The target is a DUF6265 domain-containing protein from Flavobacterium.

Target sequence: MKKITLFFVLTILASCSDKANLTDANWLVGNWKQKLKGAEMTETWSVESDSALIAKSFVITTENDTVFAEHVRLVQRHGNLIYIVTAIGQNDDKPVEFALTSKSDKRFVFENPEHDYPSKIVYENYGDSLKATISGLKDGAEMSEDFPMKKVK

Starting minibinder: SFLEKLRNKLKELKESPFDMSELIEELEEIIKDFKNANKDSYFLAIIYRFFKLLFKIDEFEEEERKKQ

Predicted structure:
Amino acid sequence: MKKITLFFVLTILASCSDKANLTDANWLVGNWKQKLKGAEMTETWSVESDSALIAKSFVITTENDTVFAEHVRLVQRHGNLIYIVTAIGQNDDKPVEFALTSKSDKRFVFENPEHDYPSKIVYENYGDSLKATISGLKDGAEMSEDFPMKKVK
Amino acid sequence: SFLEKLRNKLKELKESPFDMSELIEELEEIIKDFKNANKDSYFLAIIYRFFKLLFKIDEFEEEERKKQ
Repeated sequence: MKKITLFFVLTILASCSDKANLTDANWLVGNWKQKLKGAEMTETWSVESDSALIAKSFVITTENDTVFAEHVRLVQRHGNLIYIVTAIGQNDDKPVEFALTSKSDKRFVFENPEHDYPSKIVYENYGDSLKATISGLKDGAEMSEDFPMKKVK
Repeated sequence: SFLEKLRNKLKELKESPFDMSELIEELEEIIKDFKNANKDSYFLAIIYRFFKLLFKIDEFEEEERKKQ
């Protein structure tokens, strides 16, 4: 009787991403912009420390009105990445945390199941451009929004 | 204010010589969502929907002018 039917439970899963290092996200560092009709979105990623990247994002109209501002910290905690977003200009300034749930060479997926919308944030690397996507349930319906940006400088 | 920008654009669409009814409906939904939103990531999505709608409006008006 042969007992070699015990399969490798770990082999395939171990190659997928048991660890995420902040250096996997270094491609974010830089200035990213999207021209809109009558406004511009900017997102600037920089190194904050050995364990954190920081981003500042704005939407500014051609009349110089800032209609949106937020900052993000992407931090390494316990072998994973946490995306921490704070909307600037709110007195509460309460951060919302999204944990990395999936990664590849060109794609990060961050999720917070305790948050209805967005509950999911995706960053996709296209080299000289990126696409950020937010998604989740709003009033029981799935919604999403894409934010494509080009790298400048 | 941004709400004032939305309302002014809505007025402009209603005064258009073209049939803007579908675009008006979309803008009315954006205004409704903006009034009900708080200032978080969802708020950004509403702002982006407006600026995307501005491109749709321009494309629609350009196509309508070509028919004339």

All structures and binding outcomes here are computed, and none has been checked by experiment.

What does I47V+Y48V+R49Y do to the starting design, our first reference?

Prediction: Affinity is about the same. In the binder's third helix, Y48 lies against the target's Q34, L36, M41, E145 and F147, and the smaller valine keeps only L36 and F147. V47 trades target V67 for V59 while holding F68, and position 49 hardly reaches the target either way. The retained hydrophobic contacts may be enough here.

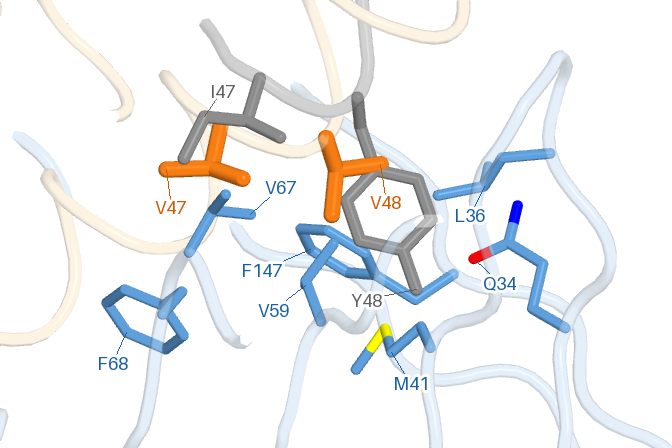
Y48V and I47V near target L36, V59, F68 and F147, with old side chains gray, new ones orange and target residues blue. Dashes in these pictures mark polar contacts in a single prediction; the text counts only contacts that most of the models share.

How does K39Q+D58Q compare?

Prediction: There is no real change in affinity. Binder loop position 39 has no stable contact before or after. In the third helix, Q58 replaces a salt bridge to target K37 with a hydrogen bond, which may be an adequate substitute.

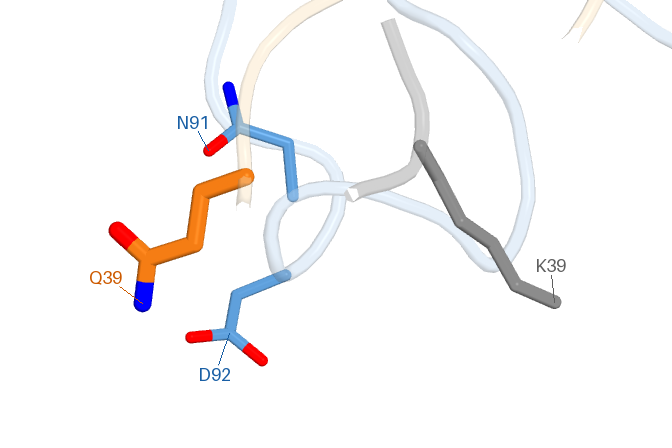
K39Q near target N91 and D92, with the old binder superimposed on the new pose.

What about R49F+F55A?

Prediction: Affinity holds level. F49 settles against target E145, while alanine at 55 gives up the phenylalanine's packing on target L36 and K37. Either the effects offset each other or neither matters much.

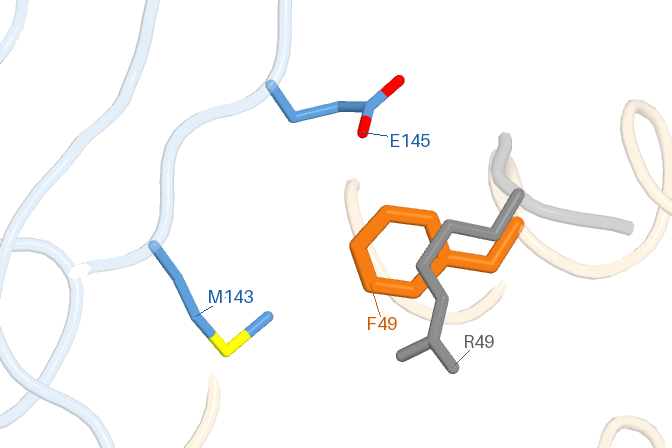
R49F beside target M143 and E145.

Where does E29K+L44G+F55M leave the binder?

Prediction: Its affinity is similar to the reference's. Glycine removes L44's packing against target F68 and F147, while M55 covers target L36 and K37 as phenylalanine did. Position 29, in the second helix, stays off the interface. The contacts do not explain why losing the leucine costs so little.

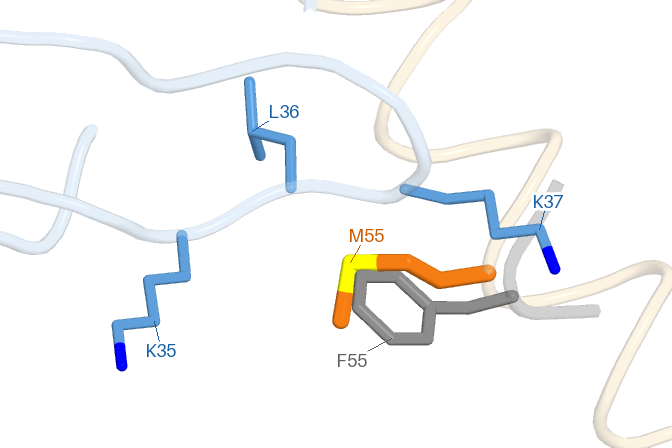
F55M beside target K35, L36 and K37.

What happens with K5P+Y48Q?

Prediction: Affinity is again essentially unchanged. Proline in the first helix removes K5's salt bridges to target E63 and D65. Q48 still lies against target M41 and F147, and it hydrogen bonds to Q34, E145 and the backbone of D146. Those polar contacts may stand in for the ring.

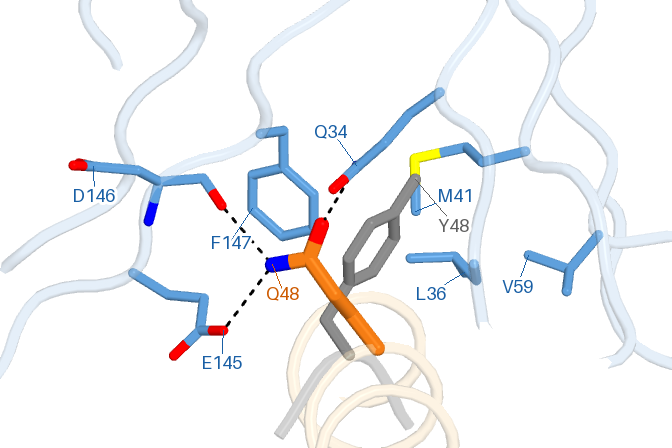
Y48Q among target Q34, M41, E145, D146 and F147.

What is the effect of K35E+A45P?

Prediction: Affinity is higher, and this mutant becomes the reference. E35, in the second helix, makes no lasting contact, like the lysine before it. Position 45 moves from target E145 to the hydrophobic I134, and binder Y42 gains packing on target F68 and a hydrogen bond to E70. Proline often suits a helix's first turn and may help seat the preceding loop, though neither change is tested alone.

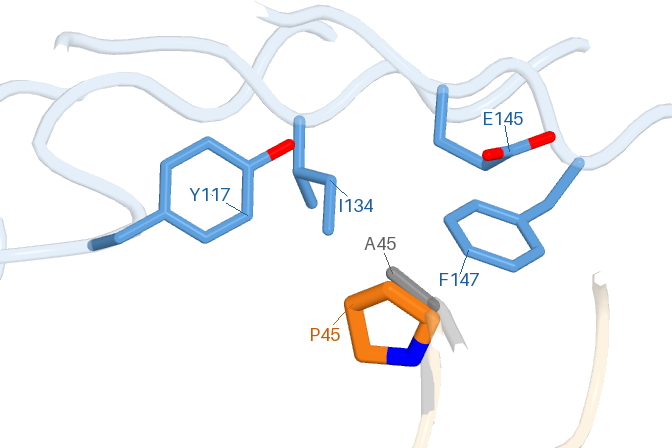
A45P near target Y117, I134, E145 and F147.

How does Y42F+Y48K fare?

Prediction: Affinity is much lower. Without its hydroxyl, F42 loses the hydrogen bond to target E70 and shifts from F68 and A87 toward V85, F98 and I121. K48 keeps the tyrosine's hydrogen bonds but loses packing on target Q34, M41 and E145. Since valine and glutamine were tolerated at 48 earlier, a charge beside hydrophobic residues or the displaced ring at 42 seems a likelier cause than the missing Y48 ring.

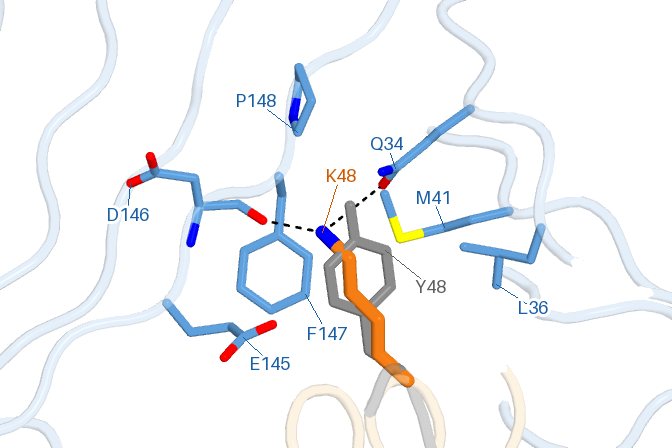
Y48K among target Q34, L36, M41, E145, D146 and F147.

What does K5W+L54W do?

Prediction: Affinity falls far below the reference's, and the binder cannot be placed reliably. In the reference, K5 has no stable contact and L54 rests against target K37. Tryptophan may be too bulky at either site, but no dependable contacts are available to show it.

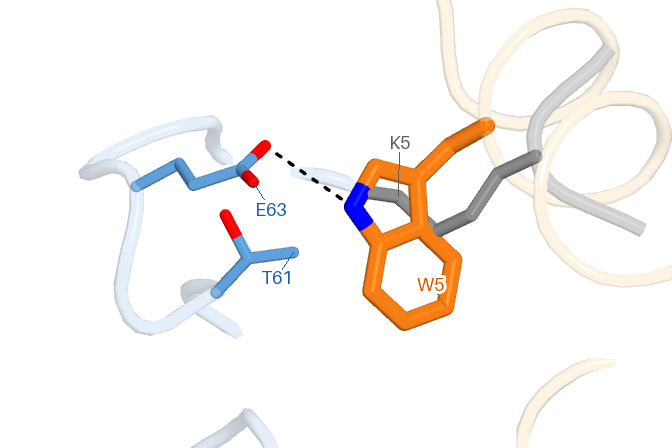
K5W near target T61 and E63.

And F2L+Y42I+F43M?

Prediction: This mutant has lower affinity. L2 keeps the first helix's contact with target V67. I42 retains only target P118, losing F68, A87, I134 and the hydrogen bond to E70. M43 lies against target F68, without F43's packing and backbone hydrogen bond at Q90. A looser grip around the start of the third helix is a plausible cause.

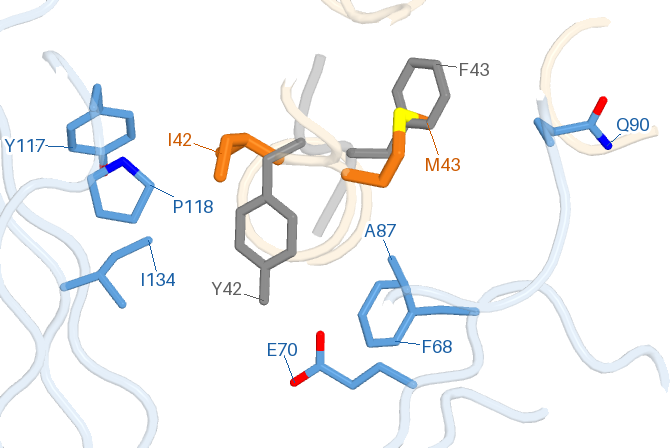
Y42I and F43M near target F68, E70, A87, Q90, P118 and I134.

What comes of I47R+D58S?

Prediction: Affinity is far lower, and the binding mode is uncertain. The mutant puts a charge where I47 meets the target's hydrophobic V67 and F68, and removes D58's salt bridge to K37. Glutamine was tolerated at 58, so the arginine is the stronger suspect.

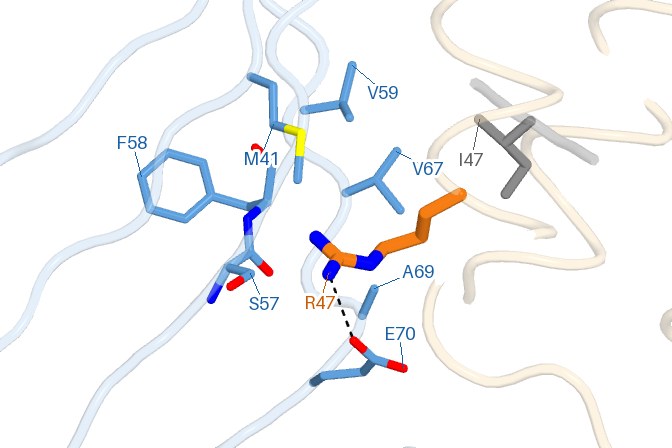
I47R near target M41, V59, V67 and E70.

How does K39R+L44E measure up?

Prediction: Affinity comes out lower. R39 forms a salt bridge with target D92 and rests on N91, where K39 made a backbone hydrogen bond. E44 still lies against target F68 and F147 but brings a negative charge close to E70, and binder Y42 loses contact with F68 and I134. Because glycine was tolerated at 44, repulsion may matter more than the missing leucine.

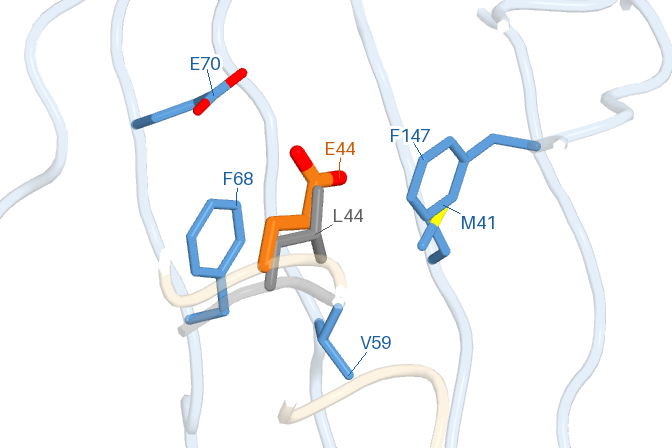
L44E among target M41, F68, E70 and F147.

What about F2M+R49Y+F51L?

Prediction: Affinity is much lower, with no trustworthy placement on the target. In the reference, F2 touches target V67, R49 sits near the like-charged K138, and F51 covers L36, A39 and V59. R49Y was tolerated before, which points toward the other changes. Leucine may fill the hydrophobic patch at 51 less well than a flat ring.

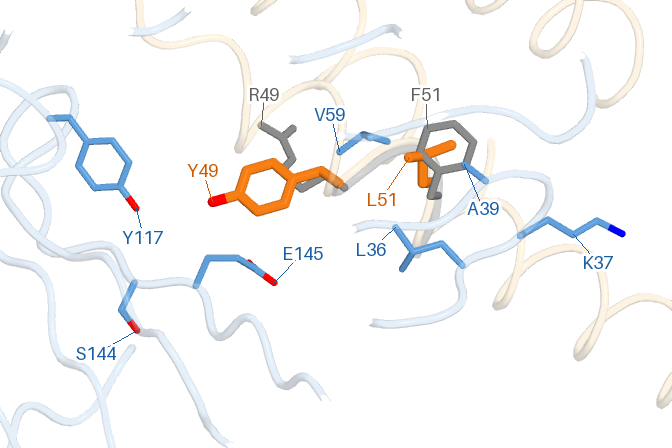
F51L and R49Y near target L36, A39, V59 and E145.

What happens with K39F+F51H?

Prediction: The mutant's affinity is far lower, and its pose is unresolved. Histidine keeps a ring at 51 but offers polar nitrogens to the target's nonpolar L36, A39 and V59. Phenylalanine at 39 could also disturb the loop's backbone hydrogen bond to target N91.

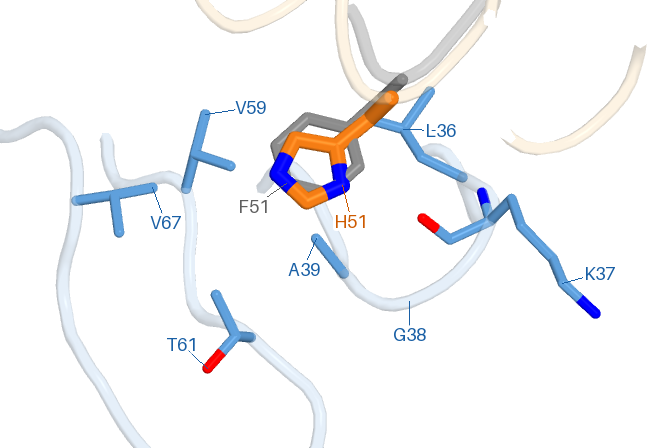
F51H near target L36, A39, V59, T61 and V67.

Where does L44Q+F51Y land?

Prediction: Affinity is much lower, and the modelled complex is unreliable. Q44 puts a polar group where leucine meets target F68 and F147. Y51 adds a hydroxyl that may find neither room nor a partner by target L36, A39 and V59.

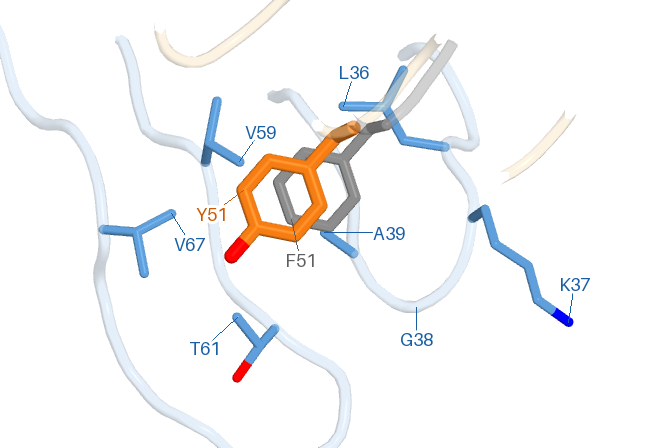
F51Y near target L36, G38, A39, V59 and V67.

What does Y42A+L44Q+I47P do?

Prediction: Affinity stays about level, though the binder shifts on the target. A42 loses the tyrosine's contacts and only grazes target Q90, Q44 moves to Y117, and P47 keeps V67 and F68. Binder F43 now reaches target V85 and P118, perhaps compensating for Y42. L44Q is tolerated here, which casts suspicion on F51Y in the previous mutant. These changes are not kept.

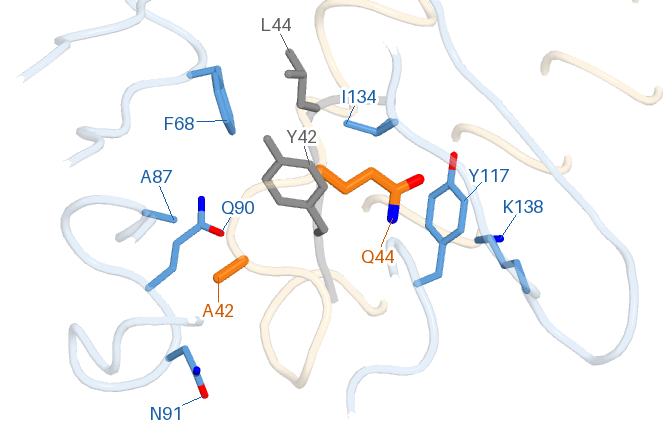
Y42A and L44Q near target F68, A87, Q90, Y117 and I134.

How does F55R+D58E compare?

Prediction: Affinity is higher, so both changes enter the reference. E58 preserves the salt bridge and packing with target K37, while R55 leaves L36 and only brushes K37. Binder F51 gains target G38, and K52 loses its salt bridge to E145. Glutamate's longer reach may suit K37, but the contacts give no clear reason for the gain.

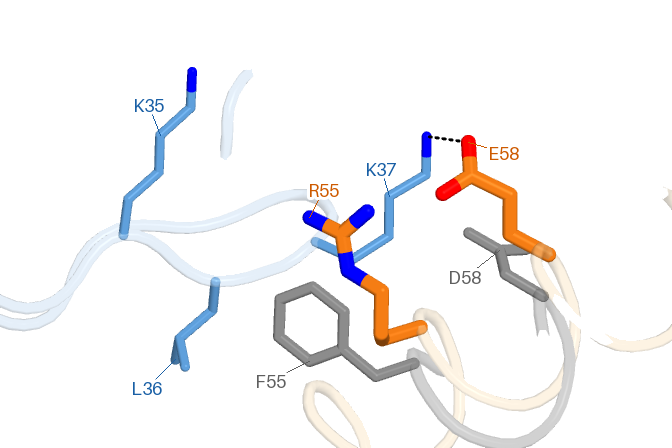
D58E and F55R beside target K35, L36 and K37.

What is the result of D40N+F43K+R49S?

Prediction: This mutant has higher affinity and takes over as the reference. N40 grazes target N91 as aspartate did, and K43 keeps the packing and backbone hydrogen bond at Q90. S49 has no stable contact, while binder K52 regains its salt bridge to target E145. Removing the nearby arginine may free K52 to pair, though the credit cannot be assigned to one change.

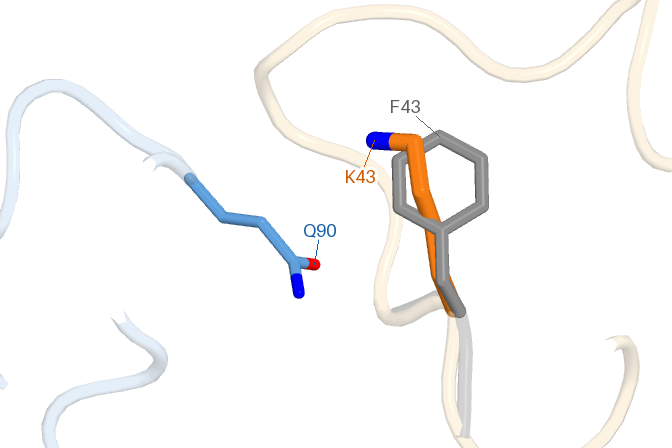
F43K beside target Q90.

What about R7K+P17E?

Prediction: Affinity is effectively unchanged. Neither position 7, in the first helix, nor loop position 17 engages the target before or after, which probably explains it.

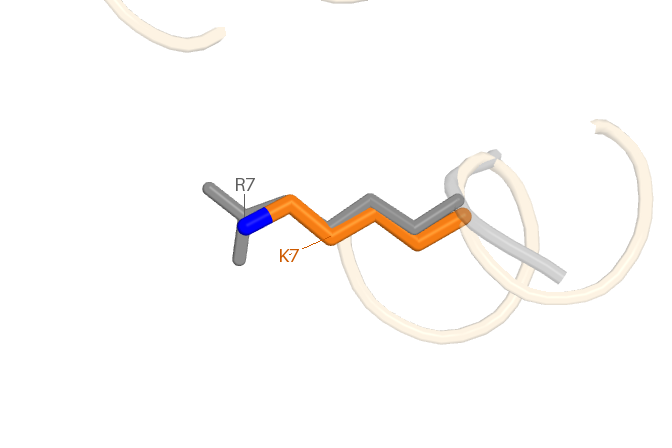
R7K, with no target residue near enough to draw.

And R7K+F34Y?

Prediction: Affinity remains about the same. Both are conservative changes, and position 34 in the second helix, like position 7, makes no lasting contact with the target.

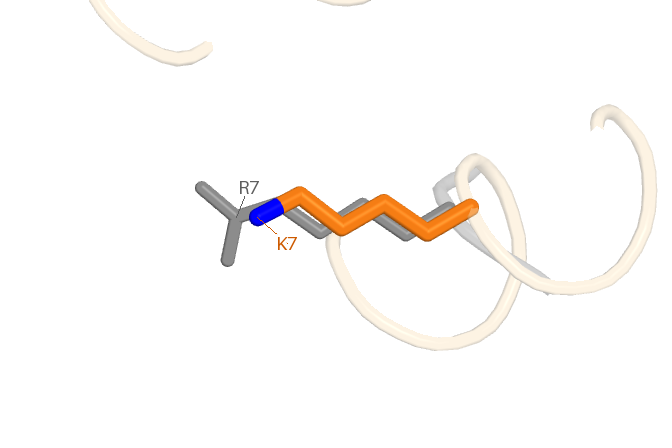
R7K in this mutant, with no target residue close enough to show.

The best design carries K35E+D40N+F43K+A45P+R49S+F55R+D58E. Its predicted affinity is much higher than the starting design's, and its interface is modelled with confidence.

Final sequence: SFLEKLRNKLKELKESPFDMSELIEELEEIIKDFENANKNSYKLPIIYSFFKLLRKIEEFEEEERKKQ

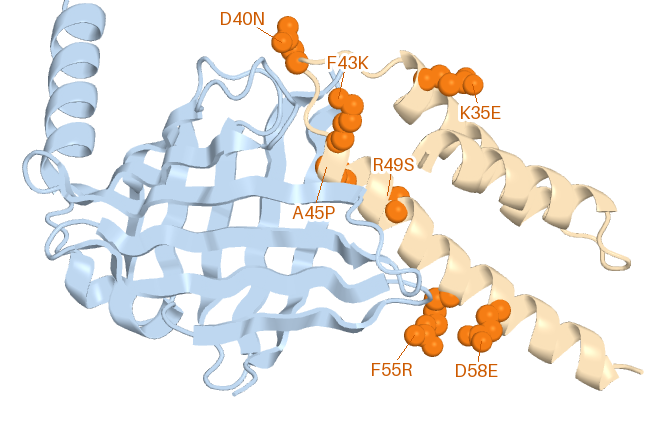
The final complex, with the target pale blue, the binder pale orange and side chains that differ from the start as orange spheres.

The predictions favor a binder that lays its third helix and the preceding loop across the target's strands. Phenylalanine looks most important at binder position 51, where it covers target L36, G38, A39, V59, T61 and V67. Every mutant that replaces it has much lower predicted affinity, though each carries other changes. Binder L44 and I47 supply hydrophobic contact around target V67, F68 and F147, and Y48 combines packing on L36, M41 and F147 with a hydrogen bond to Q34. These three positions accept some smaller, uncharged side chains.

At one end of that helix, the favored arrangement has binder P45 on target I134, Y42 hydrogen bonded to E70, and the backbones of K39 and K43 bonded to N91 and Q90. Complementary charges line the edge, pairing binder K5, K39, K52 and E58 with target E63, D92, E145 and K37, respectively. Positions 49 and 55 accept varied side chains. The predictions argue against charges at 44, 47 or 48, against replacing F51 even with a similar ring, and against introducing tryptophans at 5 and 54 together.